The target is a bacterial hypoxanthine phosphoribosyltransferase.

Target sequence: MAPTSPATEPLITATQIAARVDELASEINQEYEGVDELVLIGVLKGSFIFLADLARRITVPHRIEFIAVSSYGATERTDHPGDVRLIMDIRHPVNGAHVLLVEDIVDTGYTITYLQRLISARGPASLRTCALVRKLERAEIEAPVDYLGFDIPDVWVVGYGLDWAERFRTLPDICVVDPNKSATESDDEVGIS

Starting minibinder: HRPSEPEAFLAHVEIAAKLEARLGSRIMIDIKRDDDGELIVEVRPAGADDDDDYIELDYEEIEEYLEDEEAFEELLEEIEELIEEYRRRR

Backbone model:
């Protein structure tokens, strides 16, 4: 543990997350019952824990793929869409497949819209989106989210795969980062990672 | 009339998806901003890096290619030439 770091406070506990993942998996299992194969596409890096927990509850035949896109780095640009670059594509085709995109967070809608359009152009039999959290107040493009974990306020969240400058990803809870609640003033390790 | 940021972004995504559908793994596509802050699409041969030649599309060009299939086919020919030139250098 760093000697000084910003305070984190639970917003959504690990117990609440586990319960919600059970509910989402049940909905997905019911929706895709009888499908030959469901392709789960995790959007790296933030979705990796959510995808892992969700996938272990999926009872239909399935396989896992990963996709990664760039965003604006650590810079906060609330008024502009970030650059989008496909860093890592899925490894196998999805033509004719049933596809579920699994994302950690949807806020402005730009990244998930890019992915939805990109994957749709490859001719899947179906495409739906599952997101762990959504910030409705940040939405600029309406992007469908078929399976949603939680709506959250416009706060900076970390944990359960979500990060601040590559920090806090492995916290079991989804937490709000509150730099004003710490008794410590670290060298801002969140901004240095 | 300039498009809104979401309108511009959607057009850039649409051309990128259309190019991916035709050329697939033979290309790399970036949606990024130029020095003036305007969204552009850059198309490179797969395996190329930032020092290699590329084709850049701005919003006005993208609208043309989305509306005019003959223009889009000419764009594909230009990209095919870019891919071929890249291969000859290797």

Every structure and binding effect described here is a computational prediction, not a measurement.

What does P6W do to the binder's first helix, where proline rests against the target's I141?

Result: The change is predicted to weaken binding, so the starting design remains the reference. No reliable binding mode emerges, perhaps because tryptophan is too bulky here.

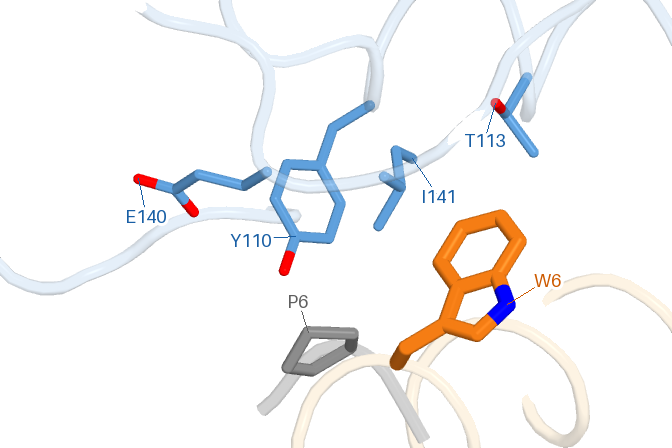
P6W near target Y110 and I141, with the old side chain gray, the new one orange and target residues blue. Throughout, dashed lines are the polar contacts of just the one model drawn; the text follows the consensus of the predictions, so the two can differ.

What about E5Y+F9I+I31E? E5 grazes target Y110, F9 touches target V84, Y110 and I141, and I31, on the first strand, pairs backbones with target V84 and contacts Y114.

Result: Affinity is expected to fall, and the reference stays. The variant cannot be placed with confidence. Lost hydrophobic packing is plausible, but no single change can be blamed.

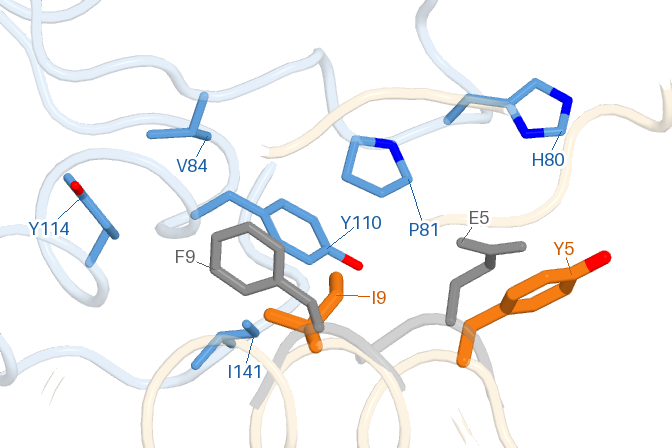
F9I and E5Y overlaid on the reference pose, near target V84, Y110 and I141.

How does P6Y fare, putting tyrosine in place of the proline touching target I141?

Result: It is predicted to weaken binding and is dropped. The pose is again uncertain, suggesting that large aromatic rings fit poorly here.

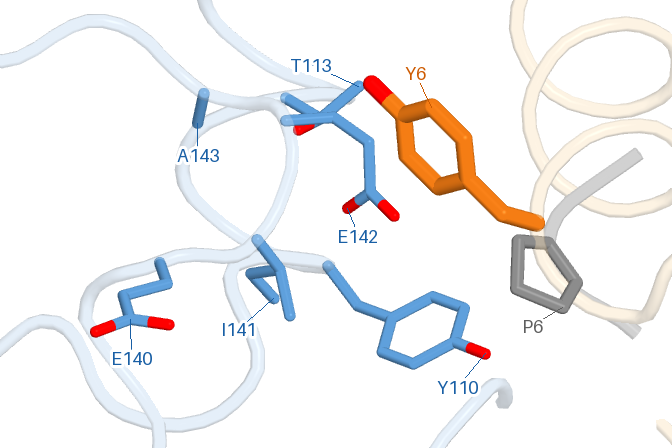
P6Y near target Y110, E140 and I141.

What happens with A17L+I29V+D50L? Helix residue A17 brushes target R117 and A121, strand residue I29 skims target L86, and loop residue D50 has no lasting contact.

Result: Predicted binding is essentially unchanged, so the reference stands. L17 meets target R117 and L118, while binder E20 loses its contacts, possibly offsetting any gain.

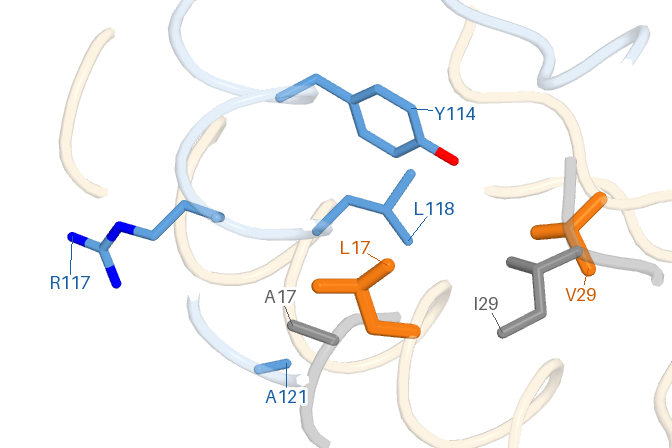
A17L and I29V with target Y114, R117, L118 and A121.

What does E14D+E20I do along the helix? E14 has no stable partner. E20 touches target L118 and forms a salt bridge with R122, but also lies near the target's negatively charged D89.

Result: The pair is predicted to strengthen binding and becomes the reference. D14 forms a salt bridge with target R117, I20 retains the L118 contact, and binder A21 reaches target A121. Either the new charge pair or relief from repulsion could be responsible.

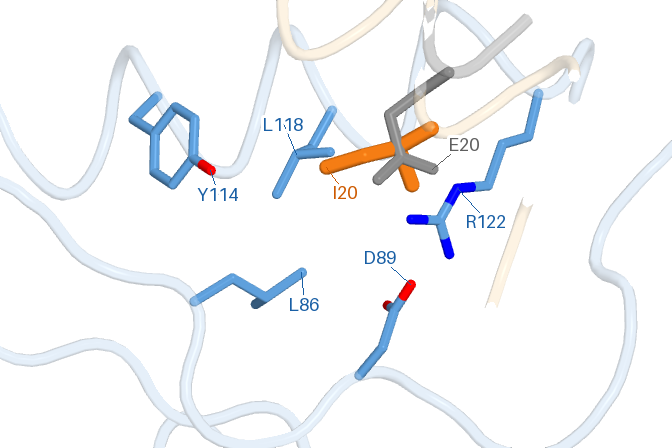
E20I near target D89, L118 and R122.

How does F9L play out, replacing a ring that now lies against target G82, Y110 and T113?

Result: It is expected to reduce affinity sharply and is discarded. No dependable pose remains, and leucine probably cannot supply the ring's broad, flat surface.

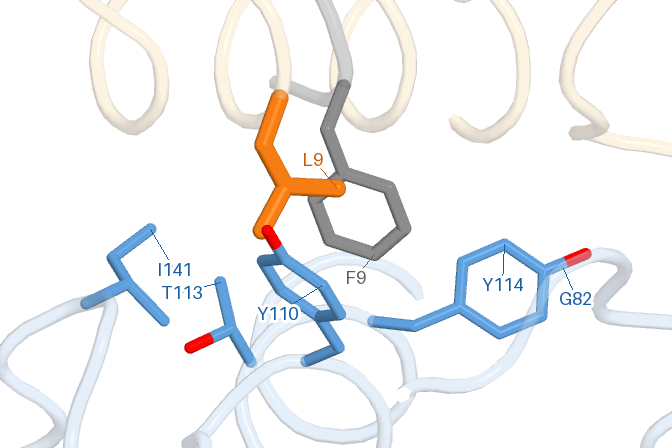
F9L near target G82, Y110 and T113.

And V13A, which shortens a helix side chain touching target Y114 and R117?

Result: This change is predicted to strengthen binding greatly and is kept. A13 holds both contacts, binder F9 and A16 now reach target Y114, and binder D14 settles against R117. The smaller residue likely lets the helix sit closer.

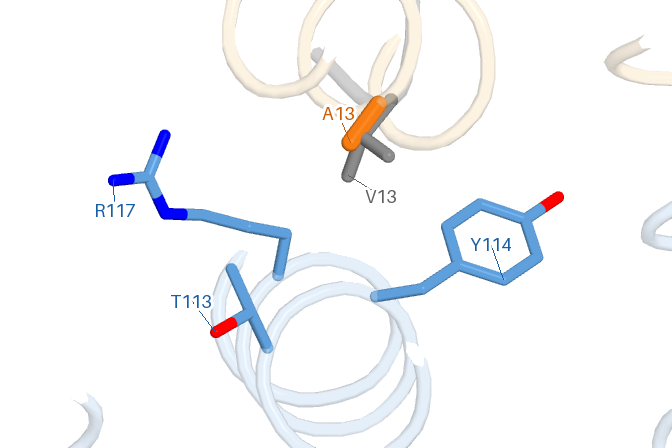
V13A beside target T113, Y114 and R117.

What comes of D30E+I31L on the strand? D30 leans on target R85 and forms a salt bridge with it, while I31 pairs backbones with target V84 and touches Y114.

Result: The variant is expected to reduce affinity and is set aside. L31 preserves its contacts, but E30 touches R85 without the salt bridge. That loss may be the cause, though neither change is tested alone.

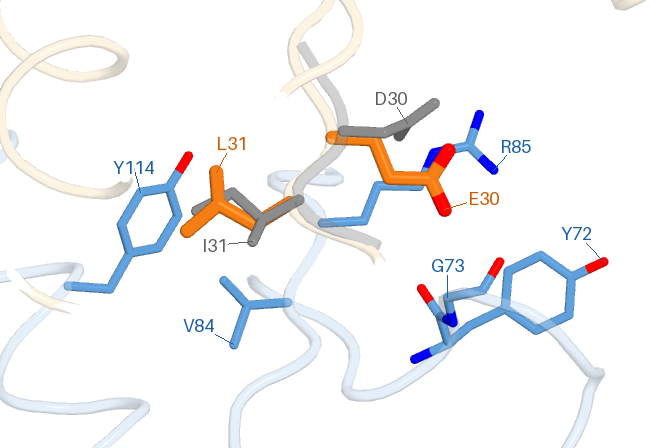
I31L and D30E with target V84, R85 and Y114.

What is the effect of R33H, at a strand position resting on target H80?

Result: Binding is predicted to strengthen, and H33 joins the reference. It keeps the H80 contact and hydrogen-bonds to target D83 through both backbone and side chain, probably anchoring the strand. Binder I31 gains packing against target V84, while binder K32 leaves D83.

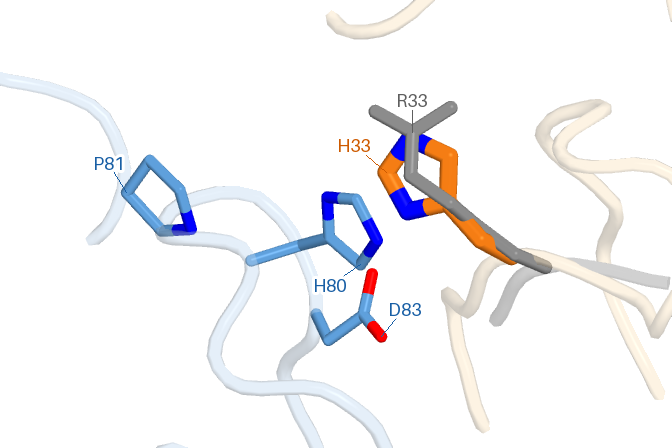
R33H beside target H80, P81 and D83.

What if A17E puts a charge where alanine touches target R117 and L118?

Result: It is predicted to weaken binding substantially, so alanine stays. E17 forms a salt bridge with target R117 and touches A121, but leaves L118. Despite new contacts elsewhere, binder A13 and A16 lose target Y114, and D14 stops packing against R117. Glutamate seems to disturb the helix's close fit.

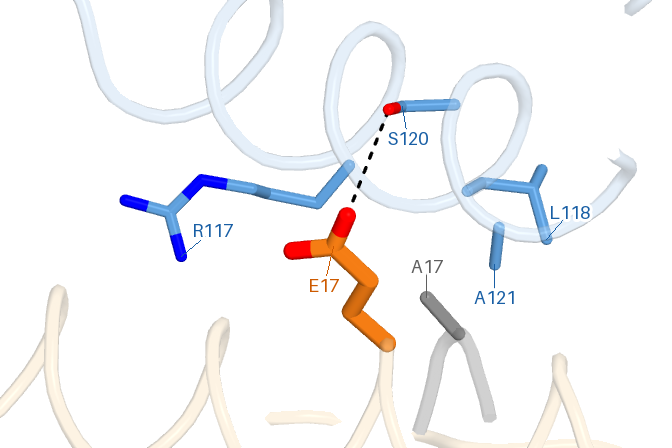
A17E near target R117, L118 and A121.

How about F9Y, adding a hydroxyl to the ring nestled among target G82, V84, Y110, T113 and Y114?

Result: Expected affinity stays level, and phenylalanine is retained. Y9 hydrogen-bonds to the target backbone at G82 and Y110 but loses V84 and T113, which may be an even trade.

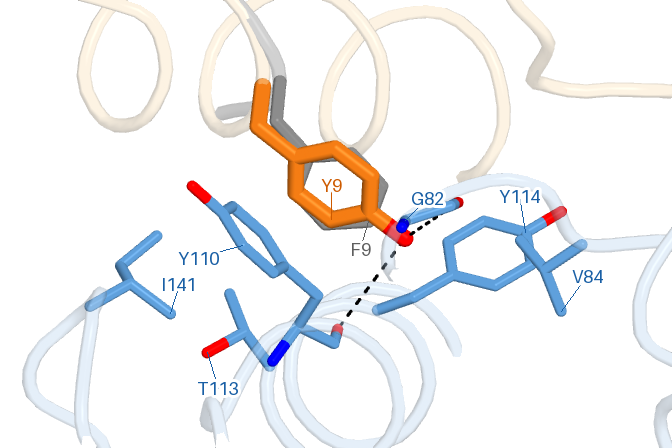
F9Y among target G82, V84, Y110 and Y114.

What follows from E5L+I20Y+I29V? E5 only brushes target Y110, I20 contacts target L86 and L118, and I29 skims target V84, R85, L86 and Y114.

Result: Together they are expected to enhance affinity, and all three carry forward. L5 lies against target P81 and Y110, Y20 and V29 keep their predecessors' partners, and binder M28 meets target R85. Extra hydrophobic contact may explain the gain, but the credit cannot be divided.

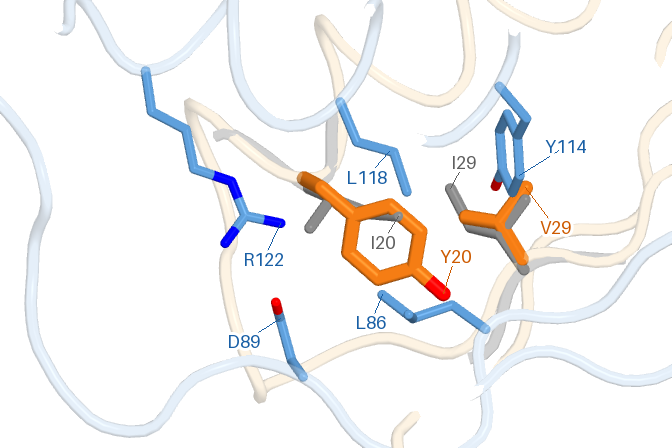
I20Y and I29V with target L86, Y114 and L118.

How does P6F+D30V compare? P6 touches target I141, while D30 contacts target Y72 and forms the salt bridge with R85.

Result: Binding is predicted to weaken markedly, leaving the reference in place. F6 and V30 touch the same partners, but valine cannot form the salt bridge. Binder L10 also loses target I141, and binder A17 loses target R117. Both added bulk and lost charge could contribute.

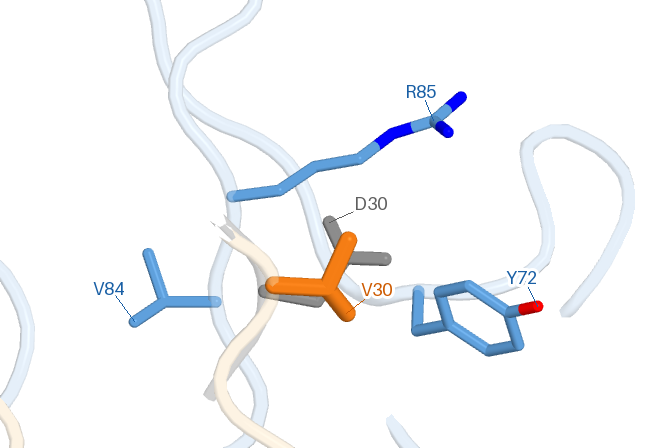
D30V beside target Y72, V84 and R85.

What does F9L do in the current reference, where the ring touches target G82, V84, Y110, T113 and Y114?

Result: It is again expected to reduce affinity greatly, so F9 stays. Leucine reaches only target Y110, supporting the idea that this site needs an aromatic ring.

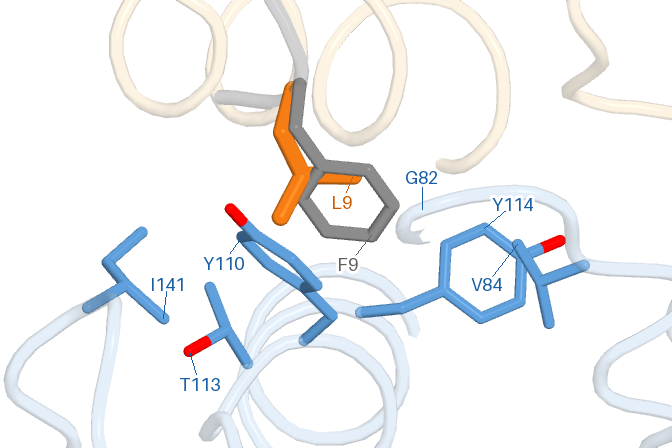
F9L among target V84, Y110, T113 and Y114.

What about M28R+I31V+D34R along the strand? M28 touches target R85, I31 pairs backbones with target V84 and contacts V84 and Y114, and D34 has no persistent partner.

Result: Predicted binding is about the same, and the variant is not adopted. V31 preserves its contacts and R34 remains unengaged. R28 brings positive charge against target R85, perhaps balanced by binder R44 moving away and binder D50 forming a salt bridge there.

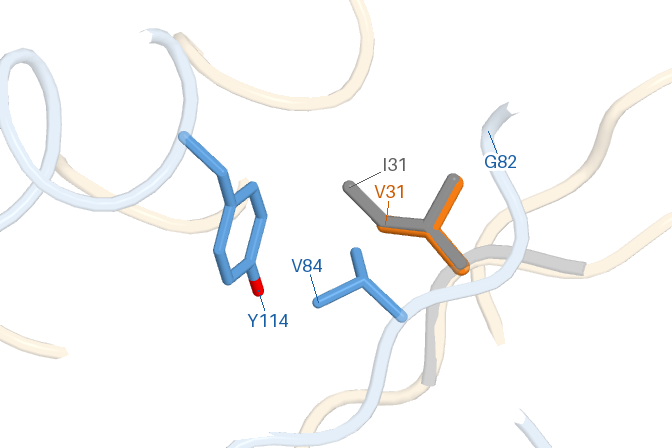
I31V near target G82, V84 and Y114.

The best design overall carries E5L+V13A+E14D+E20Y+I29V+R33H. Its interface is confidently modelled, and it is predicted to bind far more strongly than the start.

Final sequence: HRPSLPEAFLAHADIAAKLYARLGSRIMVDIKHDDDGELIVEVRPAGADDDDDYIELDYEEIEEYLEDEEAFEELLEEIEELIEEYRRRR

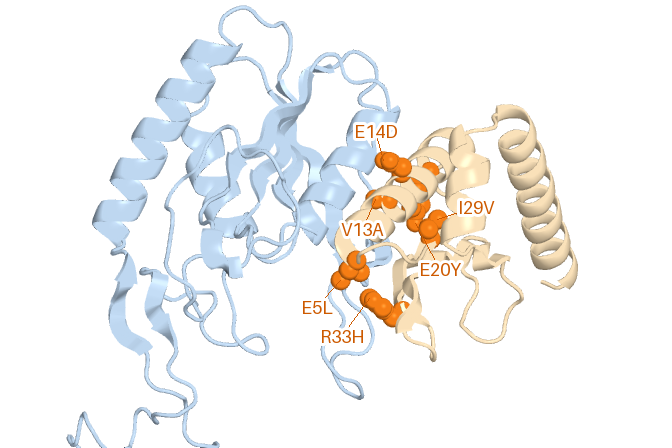
The final complex, with the target pale blue, the binder pale orange and side chains that differ from the start as orange spheres.

For this target, the predictions favor a helix lying close against target Y110, Y114, R117 and L118. On the binder, that means an aromatic ring at position 9, a small alanine at 13 and a nonpolar residue at 17. Leucine at 5, aspartate at 14 and tyrosine at 20 also appear to suit, though each arrives alongside other changes.

Beside the helix, they favor a strand with isoleucine or valine at 31 pairing with target V84, histidine at 33 bonding to target D83, and probably aspartate at 30 facing target R85. They argue against large aromatics at 6, leucine at 9 and glutamate at 17, where a new salt bridge appears not to repay the lost packing.